Scientist: The target is 2-amino-4-hydroxy-6-hydroxymethyldihydropteridine pyrophosphokinase from Acidobacteriota, possibly just one domain of it: MSAARPFGFALGANLDSPRDAIAAALERLARRFGPLEVAPLYRSEPVSPIPQPEYLNTVALGHGPQEPEELLAGALAVEAELGRRRDLPLGPRRIDLDLLFVGDLERDAPGLRLPHPRLRERRFVLAPLADLVPDLALPPDGRRVGDLLAALPGGPWVKRLRSEDPCC

The starting design is an 88-residue minibinder: SRKEEVKATLELLLEVIAEAAKNGPGGVKSYQVEWLYQIGHYLYEDGLPELYPRLLEIYKEAIKYADERNAALLKRDYEEHKKDAEAQ

In silico complex, binder last:
Amino acid sequence: MSAARPFGFALGANLDSPRDAIAAALERLARRFGPLEVAPLYRSEPVSPIPQPEYLNTVALGHGPQEPEELLAGALAVEAELGRRRDLPLGPRRIDLDLLFVGDLERDAPGLRLPHPRLRERRFVLAPLADLVPDLALPPDGRRVGDLLAALPGGPWVKRLRSEDPCC
Amino acid sequence: SRKEEVKATLELLLEVIAEAAKNGPGGVKSYQVEWLYQIGHYLYEDGLPELYPRLLEIYKEAIKYADERNAALLKRDYEEHKKDAEAQ
């Protein structure tokens, strides 16, 4: 009998209709894994040498008994269903899904690392995550999401999407 | 082919970063640390293990010139990519 754990996904898109892609991904994740708590959308600067449109980013939190491998496989399946393509490395993305954490579990295997190894360095992940769980402590050192966000050095800009902002 | 196009693009990006690493103190910047991480991810996902030696060489060079924070990130990412390379 598996214990239920909180888990989190990051979502990002900057091709075609990124708001629609994120909404479709959230719907499919919820069908697979149950209800999700979704952060506000953020606009962010692409982290790439390739000129491309700004991103929309958010995070979604769930709670359930799934093992990390099942959660990752579901995220990959949703990307495939929505037509993810990488025509150009570091290029624009129709939809990206990342598994961020599963409870306090740690993994360090090729293809599956938890917490996500870039979580602590990505303002476009930490900002929406802090909207939902600023006090979440991340292994191994127990630092909290809100403190990690506050400590980030300057870098790519990230802005919360306002109701009056144009659709990306 | 698509795989050859991906490989050629990655080779070009690696050389851009290699040139930045030669530019002395503070050579690679935080966004370039992220670019290197993503390239290693592509090598794993797309099955391009022949590029790992060049990627790891560039990491070693970048660590020499990076500030303390970025050097720590580069060392961690180097070990991660090395582990991925060994699994291929």

How does it sit?

Colleague: All structures here, and all effects of sequence changes, are computed rather than measured. The binder rests mostly against target loops. In its helix 1, T9, L10 and L13 cover the target's L88–L90 stretch. In helix 2, W35 lies against the target's V47–P49, Y37 against P117 and R118, and E34 pairs with R118 and R122. Helix 4 adds salt bridges to the target's D108, R113, R118 and E121.

Scientist: For the first trial, tell me whether R69M, L73R, R76Y and E80Y, all in helix 4, leave predicted binding better or worse.

Colleague: Worse. M69 loses the arginine's contact with the target's P153. The tyrosines at 76 and 80 lie against the target's P117 but give up salt bridges to E121 and R113, respectively. R73 pairs with the target's E121, yet brings positive charge near R118. That repulsion may contribute, but no substitution is isolated. The start remains the working design.

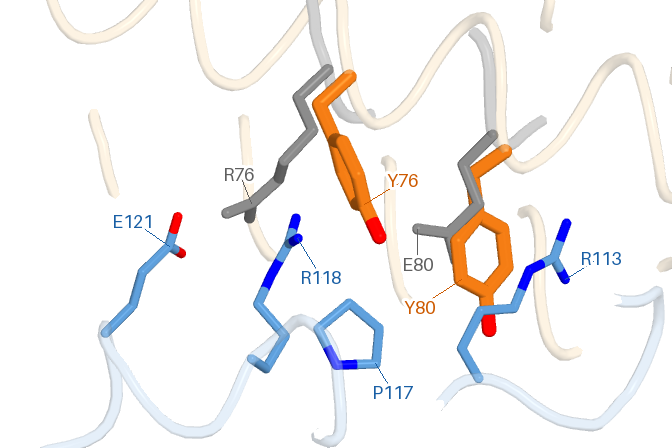
Binder substitutions E80Y and R76Y near the target's R113, P117, R118 and E121, with old side chains gray, new ones orange and target residues blue. The close-ups each come from a single predicted structure, whose polar contacts are dashed; some don't hold up in repeat predictions, and the text doesn't count them.

Scientist: Claim: the variant with T9Y, L10F, Y42D and R69L binds better than the working design. Agree or disagree?

Colleague: Disagree; it is predicted to bind far worse. In helix 1, Y9 and F10 still meet the target's P89. In helix 2, D42 trades the tyrosine's nonpolar contact with the target's P89 and L90 for salt bridges to R86 and R93, while L69 lets go of P153. Crowding by the new rings, or a charge beside that nonpolar loop, could outweigh the new pairs.

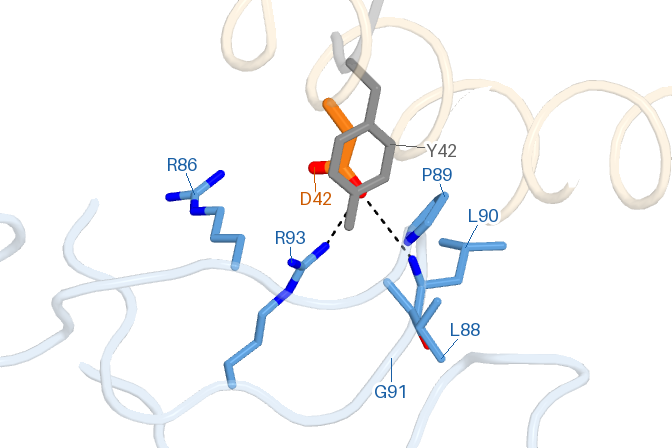
Y42D on the binder, with the target's R86, P89, L90 and R93.

Scientist: Do R2K, V6A, E34G and L73I improve recognition of the target?

Colleague: No, predicted recognition worsens sharply. Positions 2 and 6 in helix 1 had only glancing contacts, and I73 still meets the target's E121. The conspicuous loss is at 34, where glycine gives up salt bridges to the target's R118 and R122 and most of the contact with V47. Glycine also tends to destabilize helices, making it the likeliest culprit.

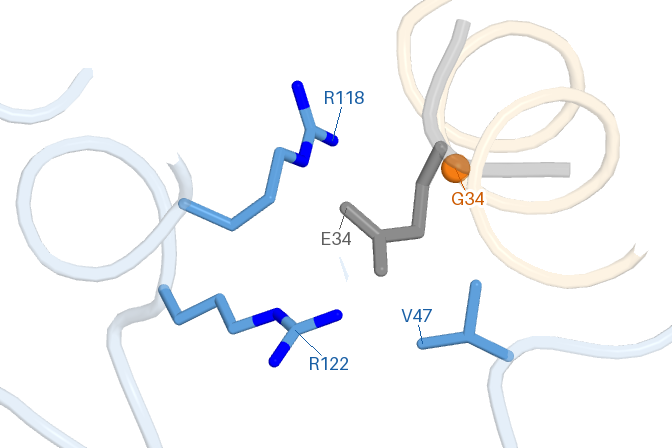
E34G on the binder, with the target's V47, R118 and R122.

Scientist: Is it true that V6L with L73I would leave binding unaffected?

Colleague: Yes, essentially unaffected in the prediction. The longer L6 reaches the target's P89 more fully, and I73 sits against E121 as leucine did. Neither is carried forward, but the result suggests that L73I was not the problem in the previous trial.

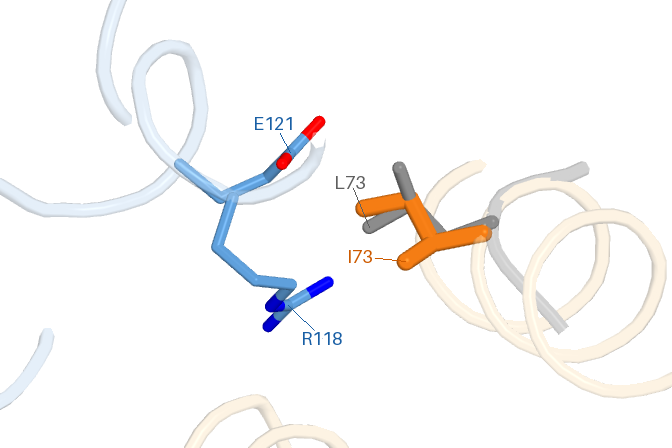
L73I on the binder, with the target's R118 and E121.

Scientist: Tell me whether T9W, E34A, Y42I and R69Y leave the binder better or worse off.

Colleague: Predicted binding is far worse. The variant cannot be placed on the target with confidence, so its contacts are unknown. The original residues touched the target's L88–L90 loop, R118, R122 and P153. Alanine cannot replace E34's salt bridges, but with so much altered, the cause stays open.

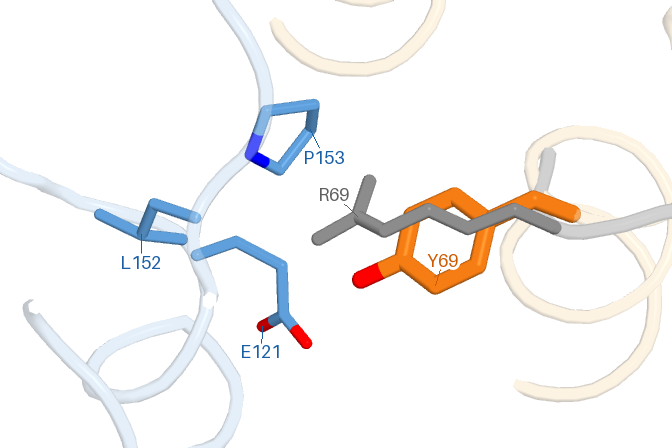
R69Y, with the variant laid onto the earlier design's pose, near the target's E121, L152 and P153.

Scientist: Claim: V16K with E86A makes a better binder. Agree or disagree?

Colleague: Disagree; the two designs are predicted to be about equal. Neither position 16 in helix 1 nor 86 in helix 4 holds a lasting target contact, before or after, which probably explains why their charges can change. Small contact shifts elsewhere have no evident net effect, and the working design stays.

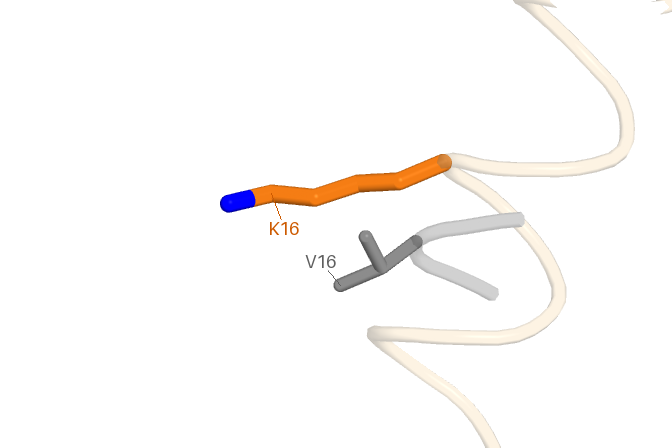
V16K on the binder, with no target residue close enough to be drawn.

Scientist: Do the binder substitutions E45V, L73I, R76K and E80I improve recognition?

Colleague: Yes, predicted recognition improves, and all four enter the working design. I80 keeps contact with the target's R113 and P117, where a nonpolar side chain plausibly suits the proline ring and arginine's hydrocarbon stem. I73 stays against E121. K76 disengages, giving up a backbone hydrogen bond to the target's P117 and a salt bridge to E121, but also ending a like-charge encounter with R118. V45, in helix 2, loses the salt bridge to the target's R84. Those three positions can evidently do without their salt bridges in this combination, though no single substitution can claim the gain.

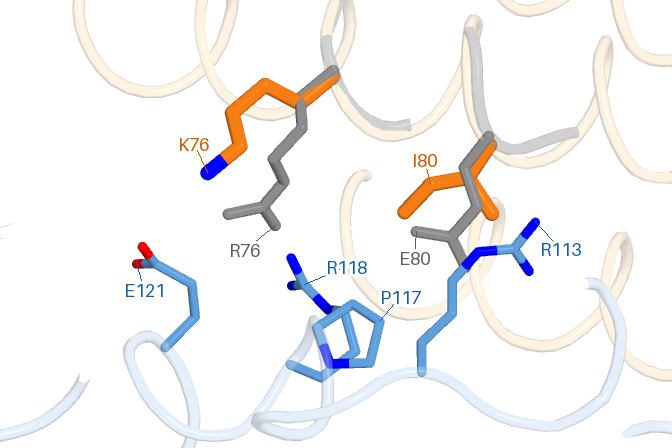
E80I and R76K on the binder, with the target's R113, P117, R118 and E121.

Scientist: Is it true that Y44F with I80Y would leave the new working design's binding unaffected?

Colleague: Yes, the prediction is about level. F44 in helix 2 covers the target's P110 and G111 as tyrosine did, so the hydroxyl looks dispensable. Y80 keeps the target's R113 and P117, reaches D108 and adds a backbone hydrogen bond to R113. Meanwhile the binder's E34 loses its salt bridge to R118, perhaps offsetting those additions. Neither substitution is kept.

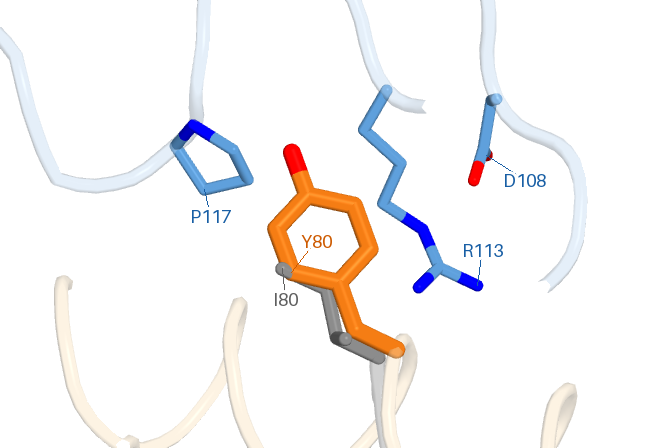
I80Y on the binder, with the target's D108, R113 and P117.

Scientist: Tell me whether E34F, Y37F, Y44F and K83Q leave binding better or worse.

Colleague: Far worse, by prediction. F37 and F44 preserve the tyrosines' contacts. F34 touches the target's V47, R122 and F124 but cannot pair with the arginines. In helix 4, Q83 exchanges a salt bridge and backbone hydrogen bond to the target's D108 for contact with P110 and a hydrogen bond to R113. I suspect the lost charge pairs.

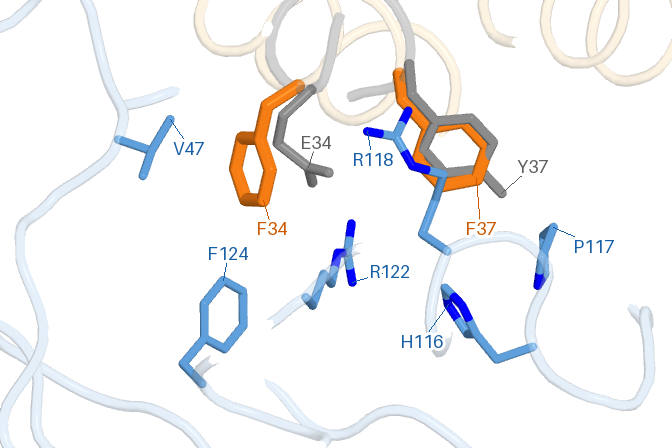
E34F and Y37F on the binder, with the target's V47, P117, R118, R122 and F124.

Scientist: Claim: the variant with I17F, E34D, L43I and H81F is a better binder. Agree or disagree?

Colleague: Disagree; it is expected to bind much worse. The shorter D34 still pairs with the target's R122, but loses the salt bridge to R118 and the contact with V47. Reach may therefore matter as well as charge. Positions 17 and 43 stay clear of the target and F81 only grazes its P110, though they could disturb the binder's fold. The binder's Y31 also loses its hold on the target's E45 and G155.

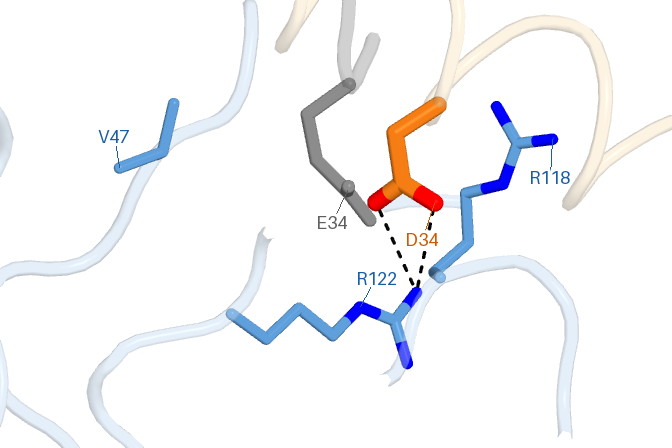
E34D on the binder, with the target's V47, R118 and R122.

Scientist: Do T9Y, E34W, Q38Y and Y44L improve recognition?

Colleague: No, predicted recognition falls steeply. W34 lies against the target's V47 and F124 with no salt bridges. Y38 in helix 2 keeps the target's L90 and hydrogen-bonds to R122, Y9 shifts from L90 toward L88 and bonds to P89's backbone, and L44 keeps P110 but loses G111. The new rings apparently fail to make up for the missing glutamate, and may crowd the site.

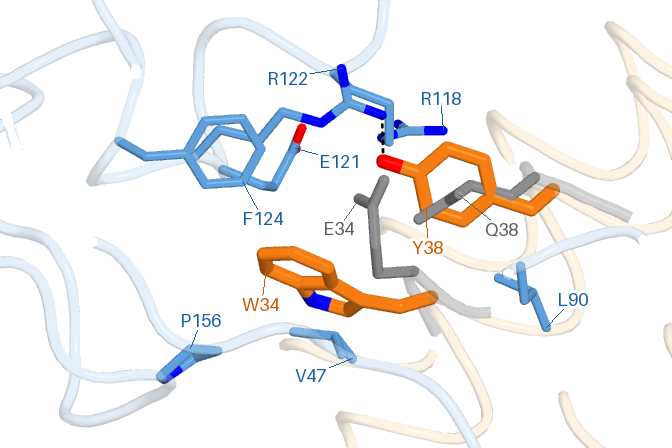
E34W and Q38Y on the binder, with the target's V47, L90, R118, R122 and F124.

Scientist: Is it true that E5A with Y37E would leave binding unaffected?

Colleague: No, predicted binding drops a long way. A5 in helix 1 no longer reaches the target's L88 and P89. E37 gains a salt bridge to the target's R122 but loses P117. An aromatic ring suits a proline surface, and another acid near the binder's E34 could be unfavorable, but the loss at 5 may matter too.

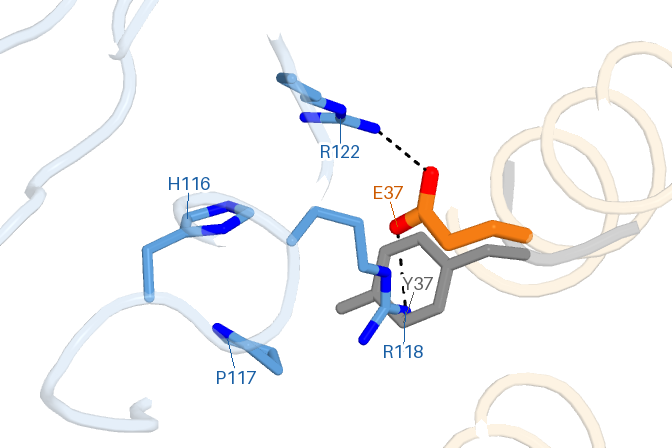
Y37E on the binder, with the target's P117, R118 and R122.

Scientist: Tell me whether E34R with D77N leaves binding better or worse.

Colleague: Far worse in the prediction, which yields no reliable binding arrangement. In the working design, E34 and helix 4's D77 both pair with the target's R118, and E34 also with R122. Removing both acids and facing those arginines with another would plausibly turn attraction into repulsion.

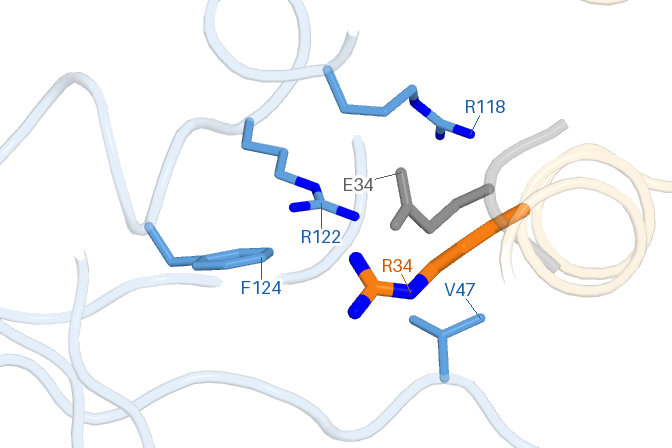
E34R on the binder, with the target's V47, R118, R122 and F124.

Scientist: Claim: T9V with Y42Q binds better than the working design. Agree or disagree?

Colleague: Agree, it is predicted to bind better, and both substitutions are carried forward. V9 keeps the target's L90 and drops P89; replacing threonine's hydroxyl with a methyl may suit that leucine. Q42 only brushes P89, giving up the tyrosine's contact and backbone hydrogen bond with L90. The contacts shrink, so they do not explain the gain. It does suggest that losing the ring alone was not what hurt the earlier D42 and I42 variants.

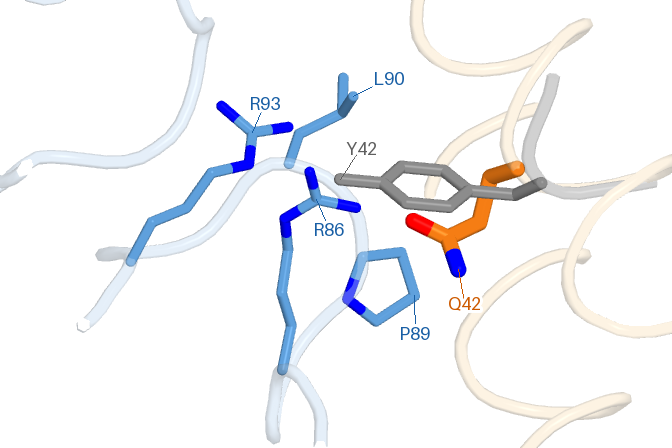
Y42Q on the binder, with the target's R86, P89, L90 and R93.

Scientist: Do L12F, Q38D, R69E and A87L improve recognition?

Colleague: No, predicted recognition is much poorer. F12 in helix 1 and L87 in helix 4 keep their target partners, P49 and P110. D38 gains a salt bridge to the target's R122 but loses L90 and a hydrogen bond to V47's backbone. E69 gives up arginine's salt bridge to the target's E121 and most of its contact with P153. Either new acid could be responsible.

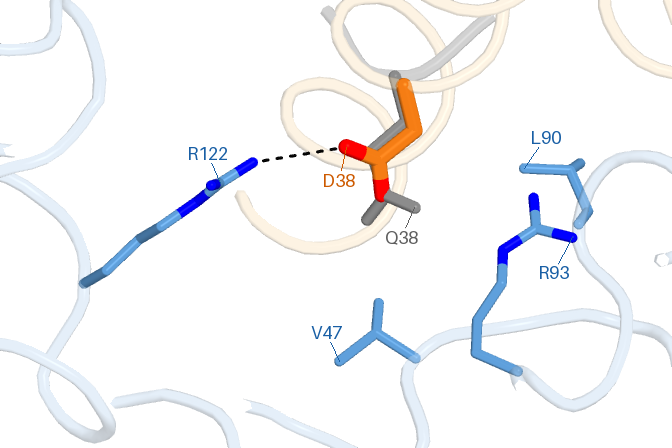
Q38D on the binder, with the target's V47, L90, R93 and R122.

Scientist: Which design is best overall?

Colleague: The one carrying T9V, Y42Q, E45V, L73I, R76K and E80I. It is predicted to bind better than the start, with a confidently modelled interface: SRKEEVKAVLELLLEVIAEAAKNGPGGVKSYQVEWLYQIGHQLYVDGLPELYPRLLEIYKEAIKYADERNAAILKKDYEIHKKDAEAQ

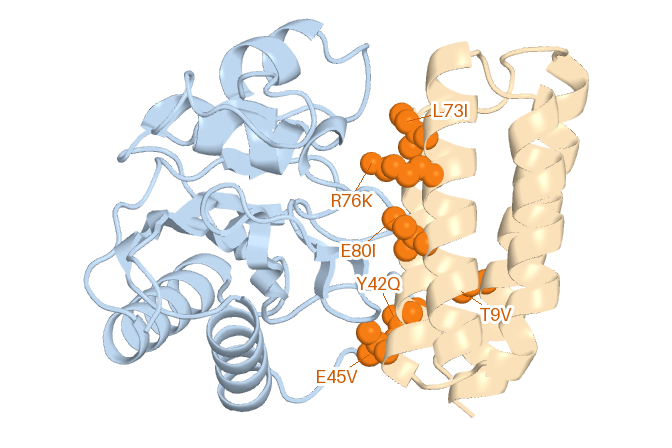
The final complex, with the target pale blue, the binder pale orange and side chains that differ from the start as orange spheres.

Scientist: So what does this target want from a binder?

Colleague: The predictions favor glutamate at binder position 34, long enough to touch the target's V47 and pair with R118 and R122. Every variant replacing it fares far worse, although each has other substitutions too. The best design also pairs D77, D84, K83 and R69 with the target's R118, R113, D108 and E121, respectively.

Around those charges, the predictions favor nonpolar cover for the target's prolines: W35 on P49, Y37 on P117, an aromatic residue at 44 on P110, and isoleucine or tyrosine at 80 against R113 and P117. Near the target's L90, they favor modest, uncharged side chains, namely V9, Q38 and Q42.

They argue against large rings at 9, positive charge facing the target's R118 and R122, and acids at 37, 38 or 42, though these lessons come from combined substitutions. Each of those acids makes a new salt bridge in a variant predicted to bind far worse, so a charge pair is no reason by itself to give up a close-fitting contact.